# Side-chain swaps in a nanobody modelled against adenosylcobinamide kinase

The target was adenosylcobinamide kinase from Anoxybacillus: MHFVSGGAFQGKRKWVNAYYSLTHTPHVWHCAYEQPFSFPNGHEHATIVVLEGIEQWIREYFFPYTTREKEAIMSYMYAWERWEKEGERTVIWIGCDISQGIVPIDAHERAWRDAVGWTYQQLARICNRVDYIWCGMHEQIK

The starting nanobody, numbered sequentially along its chain, was: DVQLVESGGGLVQPGGSLRLSCAASESVIEYLAIAWYRQGPGEQRELVAVITISGKLHYADSVKGRFTISRDNAKNMVYLLMSNLRPEDTAVYYCNRYGFDPWGQGTQVTVSS

A model of the two together, with the target as the first chain:
Amino acid sequence: MHFVSGGAFQGKRKWVNAYYSLTHTPHVWHCAYEQPFSFPNGHEHATIVVLEGIEQWIREYFFPYTTREKEAIMSYMYAWERWEKEGERTVIWIGCDISQGIVPIDAHERAWRDAVGWTYQQLARICNRVDYIWCGMHEQIK
Amino acid sequence: DVQLVESGGGLVQPGGSLRLSCAASESVIEYLAIAWYRQGPGEQRELVAVITISGKLHYADSVKGRFTISRDNAKNMVYLLMSNLRPEDTAVYYCNRYGFDPWGQGTQVTVSS
């Protein structure tokens, strides 16, 4: 899998589209800000799946971010890894670096930021490639 | 751990209505995202409807305009109101937090034509 991170409005979508030539390549783009999270089931005809906005799925589905929820997050990531390995497929994760901007006062928002940080560490460990996007540029970290 | 128990299934005629209920074992339903899934004979389990922690609603295209998900925090319940039922809606219906294990027993809905 490929994990692409960076701050809001840093060009993550544009970079992924260009790197994978997605305007000319069949793919499924799944945005967490518009759609619920989905499992690999029903994607057998796709070869490229983009999972954008995992930070929003963590926010909306995995409260209170204890051991049980963290196990669920891991199982979700492993389900997509298995789907990728079972065929000639590519899974691309896009995660917003939410440590930028105003620090939330609300304890639930802080817990969410911590859970996202933990999740990104797991994605970086599991994924074969990791890129960070800033100011329309990229750095391959892994 | 929070247990979720489905109920309200049954046999209905095409065009009929049913309300499914999802009860939590603890008074925490307002802090949970709850999804309804269904599995027909020989089919994979599919997402039907979702209510998120913030109260956003999502529906599968096959049920939009016919099904309504709602949450009642006072009763610690999530409901799925199914209207204008079709034979294709025949399935075991499950409520779940994450869309994988553990699953409840589910509740059978049968639409007999």

Every structure and outcome here was computed, so each verdict reflects a predicted interface and no laboratory measurement.

1. With glycine in place of Ala33 in the binder's CDR1, the mutant scored far below the starting sequence. Alanine had rested against the target's Tyr61, and without it no reliable binding mode emerged. Glycine both removes a methyl group and loosens the backbone, and either could have mattered. The starting sequence remained the parent.

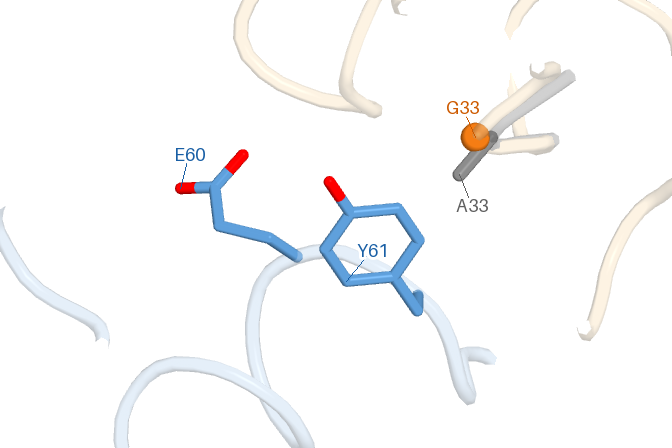
Glycine in place of Ala33 near target Glu60 and Tyr61, with the old side chain gray, the new one orange and target residues blue. Dashes in these pictures mark polar contacts in a single prediction; the text goes by what most predictions agree on, which may be fewer bonds.

2. Arginine in place of Lys56, in CDR2, improved the modelled interface. Lysine had only grazed the target's Gln56, whereas arginine hydrogen-bonded to the backbone of target Tyr33. The swap preserved the positive charge, so the gain plausibly came from the longer reach and extra donors of the guanidinium group. This mutant became the parent sequence.

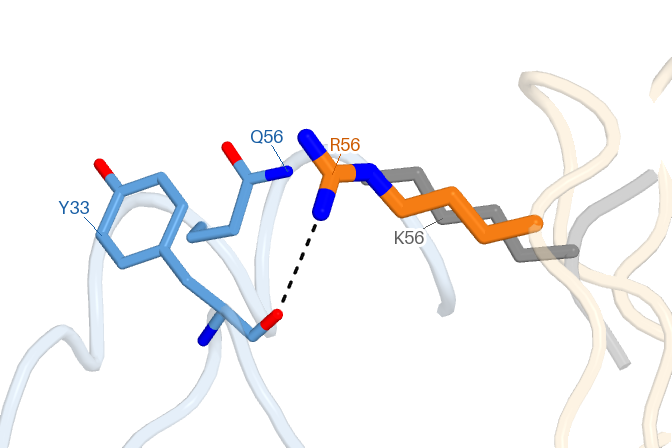
Arginine in place of Lys56, with target Tyr33 and Gln56.

3. A mutant with glutamine in place of Phe100, in CDR3, scored below the parent sequence. The phenyl ring had lain against target Phe62, Arg68, Glu69 and Ala72. Glutamine instead touched Phe39 and hydrogen-bonded to Ser75, while binder Tyr98 lost its hydrogen bond to the backbone of target Phe37. The new contacts apparently did not repay the loss of the ring, and the swap was dropped.

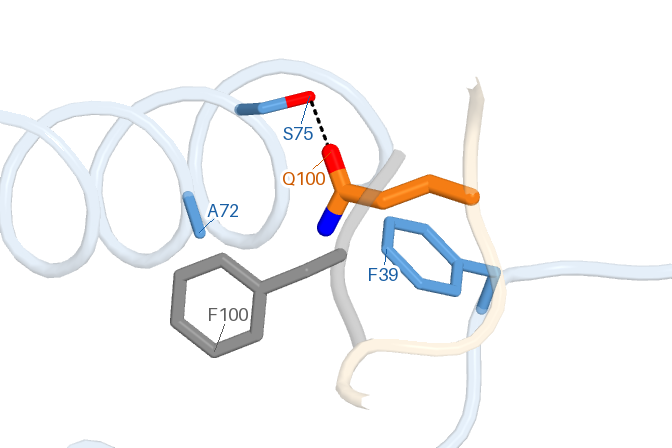
Glutamine in place of Phe100, with target Phe39, Ala72 and Ser75, the old binder superimposed on the new pose.

4. When tyrosine stood in place of Phe100, the modelled interface deteriorated sharply. The ring still met target Arg68 and Ala72 but no longer Phe62 or Glu69, and binder Arg97 stopped packing against Glu69. The site seemed to accommodate the added hydroxyl poorly, and phenylalanine stayed.

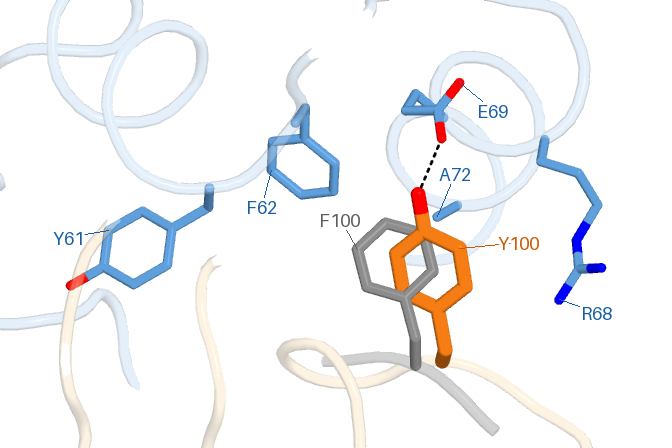
Tyrosine in place of Phe100, with target Tyr61, Phe62, Arg68, Glu69 and Ala72.

5. Phenylalanine in place of Thr52, together with leucine in place of Ile53, scored far below the parent sequence. Both original CDR2 residues had lain against target Glu60 and Tyr61 and hydrogen-bonded to Glu60, Ile53 doing so backbone to backbone. The mutant could not be placed with confidence and was discarded. A bulky ring replacing a small hydroxyl-bearing residue was a plausible cause, but the swaps were not separated.

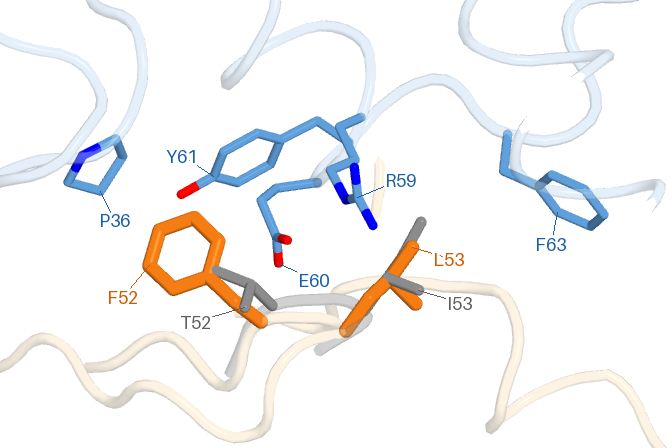
Phenylalanine in place of Thr52 and leucine in place of Ile53, overlaid on the earlier pose, with target Pro36, Arg59, Glu60, Tyr61 and Phe63.

6. The next mutant carried lysine in place of Arg97 and glutamate in place of Tyr98, and it scored far below the parent. In CDR3, Arg97 had formed a salt bridge with target Glu69 and a hydrogen bond to the Phe63 backbone. Tyr98 had nestled against target Pro36, Phe37 and Tyr61. Lysine offers fewer donors and glutamate no ring, so either might explain why no dependable pose was found. Neither was kept.

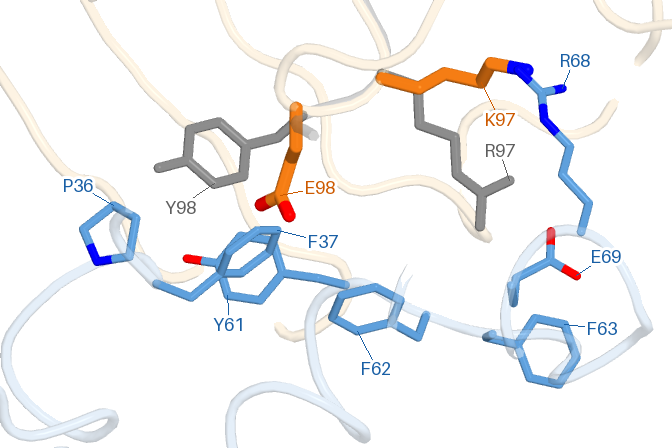
Lysine in place of Arg97 and glutamate in place of Tyr98, overlaid on the earlier pose, with target Pro36, Phe37, Tyr61, Phe62, Phe63, Arg68 and Glu69.

7. With leucine in place of Asp101, the modelled interface deteriorated. The backbone of this CDR3 residue had hydrogen-bonded to target Arg68, whereas leucine made no lasting contact. Binder Tyr31 also left target Phe63, and binder Ser54 lost its backbone bond to Glu60. These wider changes may have mattered more than the local one, despite some new packing by binder Val50 and Tyr98. The parent was retained.

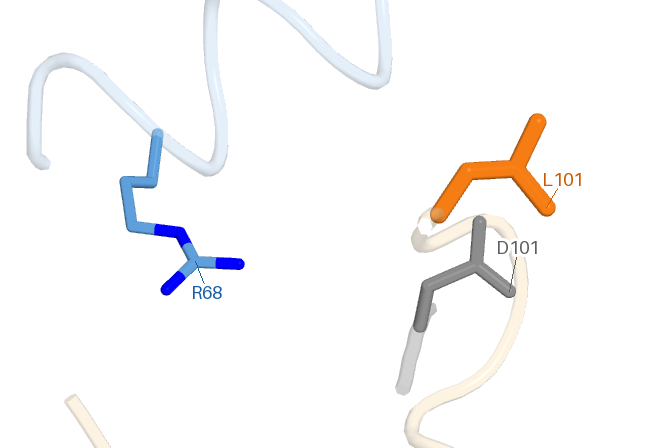
Leucine in place of Asp101, with target Arg68.

8. Lysine in place of Thr52 scored far below the parent sequence. It still lay against target Glu60 and Tyr61, but threonine's hydrogen bond to Glu60 was gone, and no salt bridge replaced it. Although a positive charge beside a glutamate can look attractive, the geometry here appeared to call for a short donor. Threonine stayed.

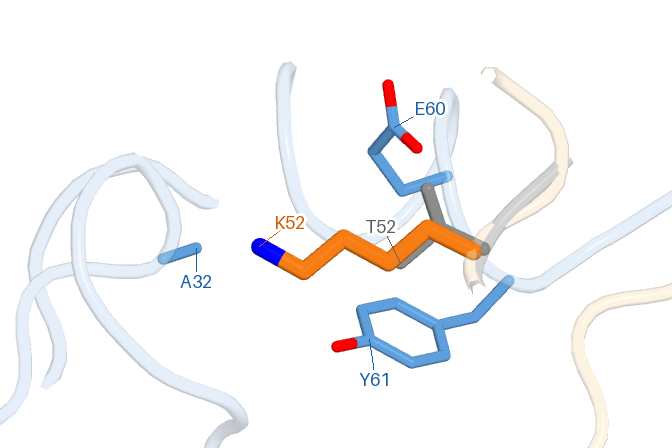
Lysine in place of Thr52, with target Ala32, Glu60 and Tyr61.

9. Putting arginine in place of Ser54 made the modelled interface deteriorate greatly. Serine had held target Glu60 through both its backbone and its hydroxyl. Arginine traded these bonds for salt bridges with Glu60 and Glu109 and a bond to the Arg59 backbone, but brought its charge close to that of Arg59. Binder Tyr98 also lost its hold on target Pro36 and the Phe37 backbone. The snug fit of serine was probably worth more than the new ion pairs, and it was retained.

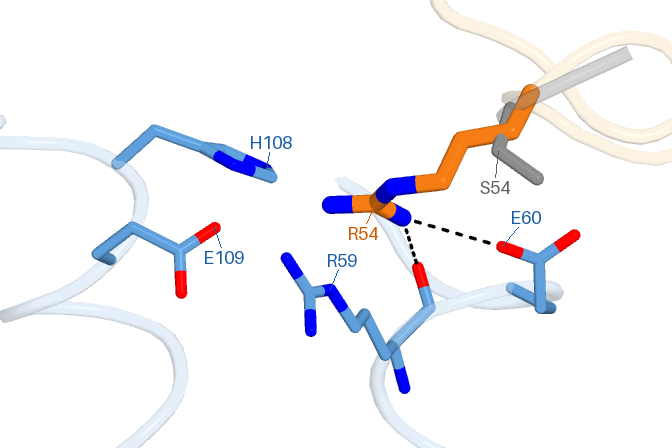
Arginine in place of Ser54, with target Arg59, Glu60, His108 and Glu109.

10. The mutant with proline in place of Arg56 scored far below the parent. The hydrogen bond to target Tyr33 disappeared, the binder shifted, and its Ile53 and Ser54 lost their backbone bonds to Glu60. Proline's constrained backbone may have distorted CDR2, spreading the damage beyond one side chain. The swap was rejected.

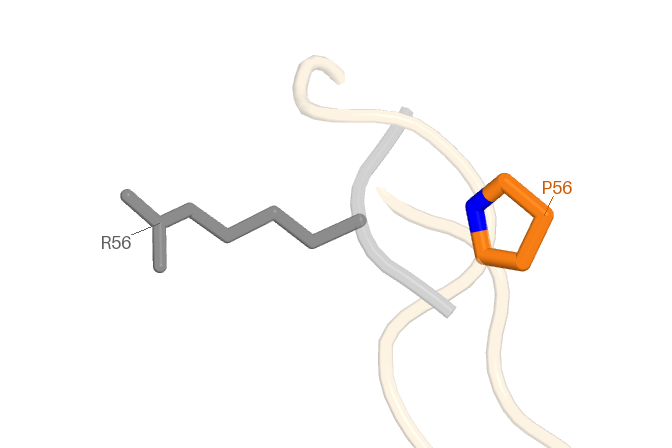
Proline in place of Arg56, the old binder superimposed on the new pose, with no target residue near enough to be drawn.

11. With methionine in place of Arg97, the mutant fell far below the parent sequence and yielded no trustworthy pose. Methionine is also long and flexible, but it can make neither the salt bridge to target Glu69 nor the side-chain hydrogen bond to the Phe63 backbone. This single swap suggested that the charged head group was needed, and arginine stayed.

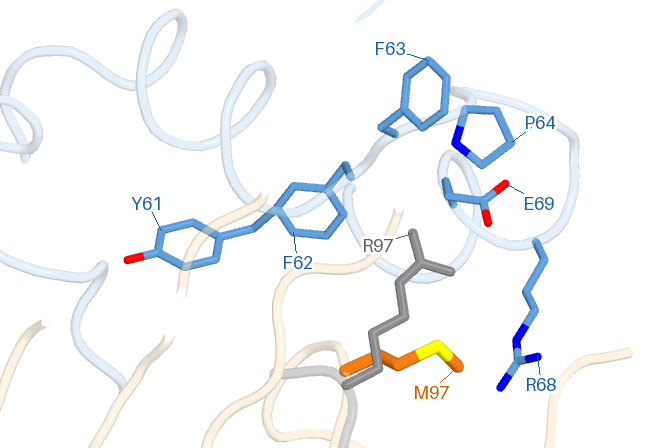
Methionine in place of Arg97, with target Tyr61, Phe62, Phe63, Pro64, Arg68 and Glu69.

12. Proline in place of Leu57, combined with glycine in place of Asp101, scored above the parent sequence. Neither new residue touched the target consistently, and the backbone bond from position 101 to target Arg68 was lost. Elsewhere, binder Ile53 gained a further backbone hydrogen bond to Glu60 while leaving Tyr61, and binder His58 settled against Glu34. The benefit therefore looked indirect, perhaps a change in loop shape, and could not be assigned to either swap. Both passed into the new parent sequence.

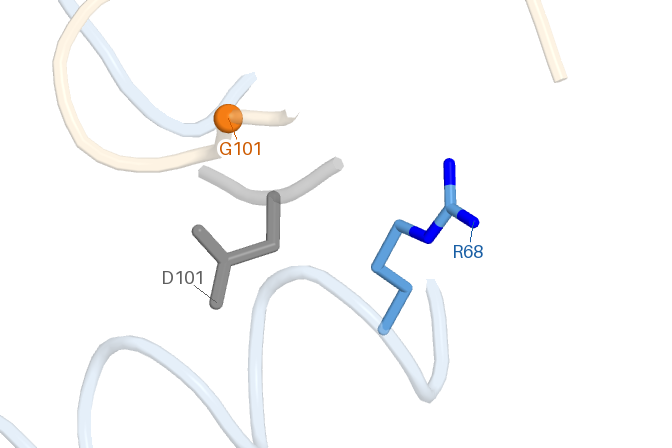
Glycine in place of Asp101, with target Arg68.

13. When glycine in place of Ala33 was paired with lysine in place of Arg56, the modelled interface deteriorated steeply. Glycine only brushed target Glu60 and Tyr61. Lysine kept the hydrogen bond to the target's Tyr33 backbone but lacked arginine's packing against that residue, and binder His58 left Glu34. Each residue had also been the poorer choice in a single-swap comparison, so both may have contributed. Neither was adopted.

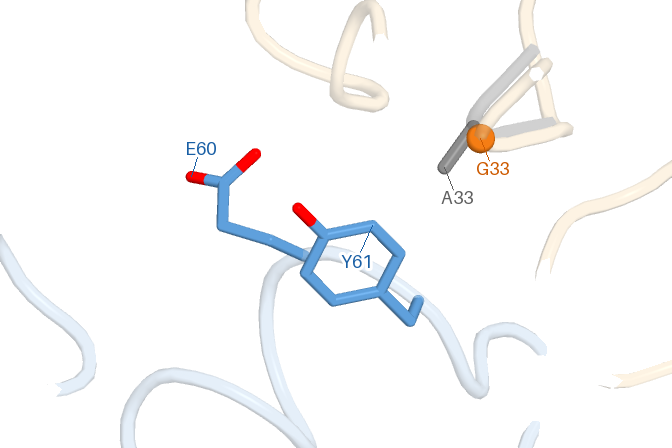
Glycine in place of Ala33, with target Glu60 and Tyr61.

14. A mutant bearing glutamine in place of Tyr31 and leucine in place of Tyr98 scored far below the parent. Tyr31 of CDR1 had leaned on target Phe63, and Tyr98 had met Pro36, Phe37 and Tyr61. With both rings gone, no convincing complex was predicted, although the share of each swap remained unknown. Both tyrosines stayed.

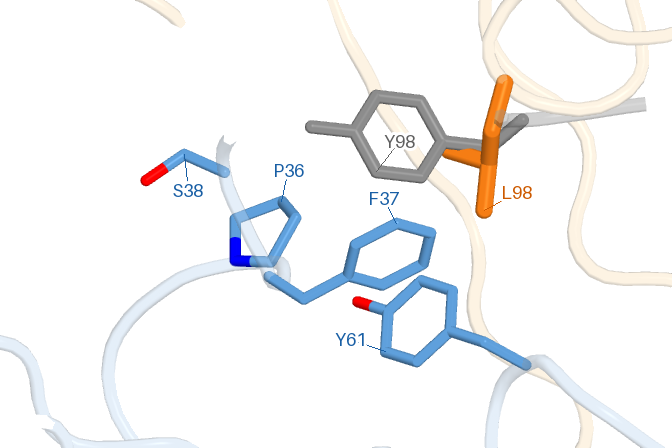
Leucine in place of Tyr98, overlaid on the earlier pose, with target Pro36, Phe37, Ser38 and Tyr61.

15. Threonine in place of Ser54 and tryptophan in place of Phe100 together caused a large deterioration of the modelled interface. Threonine preserved serine's hydrogen bonds to target Glu60. Tryptophan reached Arg68, Glu69 and Ala72 but missed Phe62, and binder Arg97 no longer packed against Glu69. The resemblance to the Tyr100 mutant cast suspicion on the larger ring, without clearing threonine. The parent was unchanged.

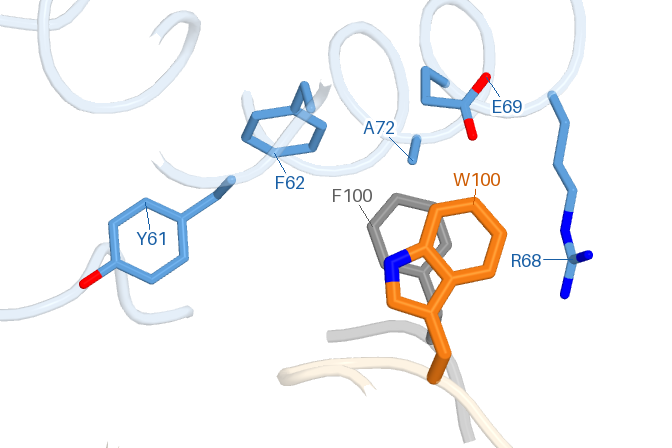
Tryptophan in place of Phe100, with target Tyr61, Phe62, Arg68, Glu69 and Ala72.

16. With glutamate in place of Val50 and isoleucine in place of Phe100, the mutant scored far below the parent sequence. Val50 of CDR2 had touched target Pro36, a nonpolar surface ill suited to a charge, and branched isoleucine is a poor copy of a flat ring. Either mismatch could have accounted for the lack of a credible pose, and both swaps were discarded.

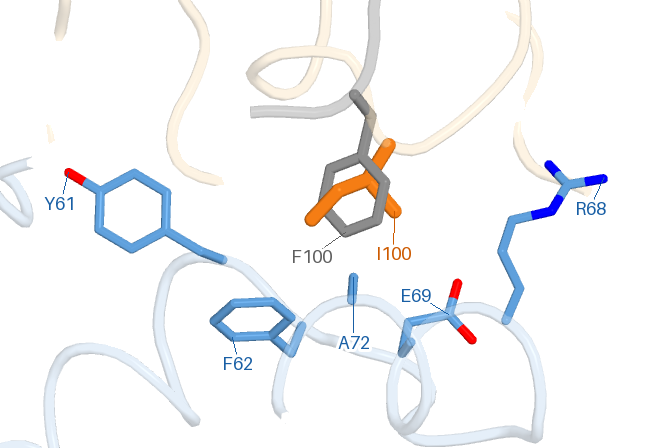
Isoleucine in place of Phe100, with target Tyr61, Phe62, Arg68, Glu69 and Ala72.

17. Aspartate in place of Tyr98 scored far below the parent, with no pose that could be trusted. A short, charged side chain was unlikely to cover target Pro36, Phe37 and Tyr61 or to reproduce the hydrogen bond to the Phe37 backbone. This swap showed that a change at position 98 alone could undo the modelled interface, and tyrosine was kept.

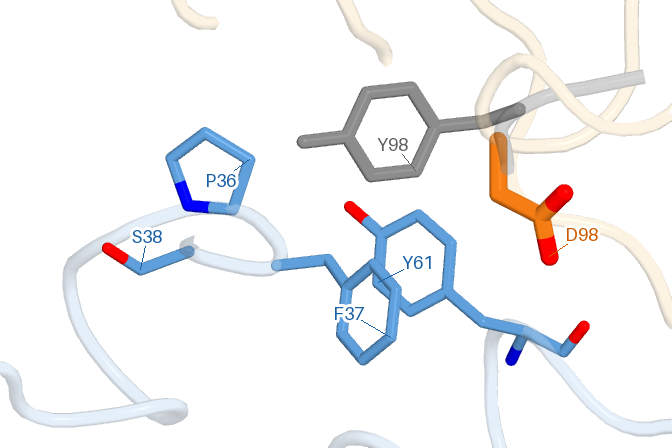
Aspartate in place of Tyr98, with target Pro36, Phe37, Ser38 and Tyr61.

The best design was mutant 12, which carried Arg56, Pro57 and Gly101. It scored far above the starting nanobody, and its interface was predicted with confidence.

Its sequence was: DVQLVESGGGLVQPGGSLRLSCAASESVIEYLAIAWYRQGPGEQRELVAVITISGRPHYADSVKGRFTISRDNAKNMVYLLMSNLRPEDTAVYYCNRYGFGPWGQGTQVTVSS

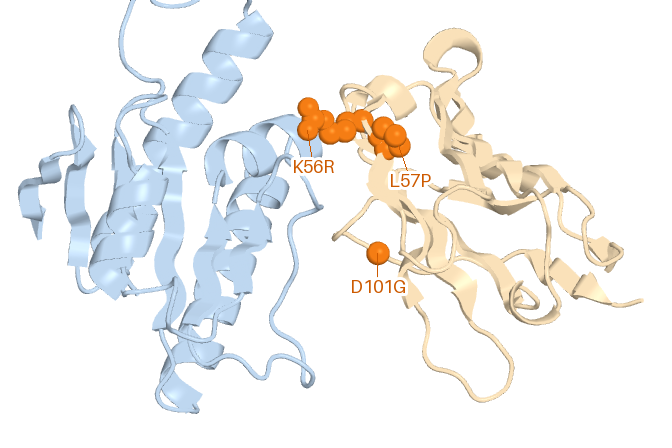
The final complex, with the target pale blue, the binder pale orange and the side chains that differ from the start as orange spheres.

Against this target, the predictions favored a CDR2 that gripped Glu60 through the short hydroxyl side chains of Thr52 and Ser54 and the backbone of Ile53. Arginine was preferred at binder position 56, where it reached target Tyr33, while His58 lay along target Glu34, Gln35 and Pro36. In CDR3 they favored Arg97 to link target Glu69 and the Phe63 backbone, Tyr98 against Pro36, Phe37 and Tyr61, and a plain phenyl ring at position 100 against Phe62, Arg68, Glu69 and Ala72. Binder Ala33 supplied a small contact with target Tyr61, and Tyr31 and Val50 met Phe63 and Pro36, although these last two were never varied alone. Pro57 and Gly101 were favored as a pair without steady contacts of their own.

The predictions disfavored long cationic side chains at binder positions 52 and 54, even beside a glutamate, as well as glycine at 33, proline at 56 and leucine at 101. They also argued against removing the charge at 97, putting an acid at 98, or making the residue at 100 larger or more polar.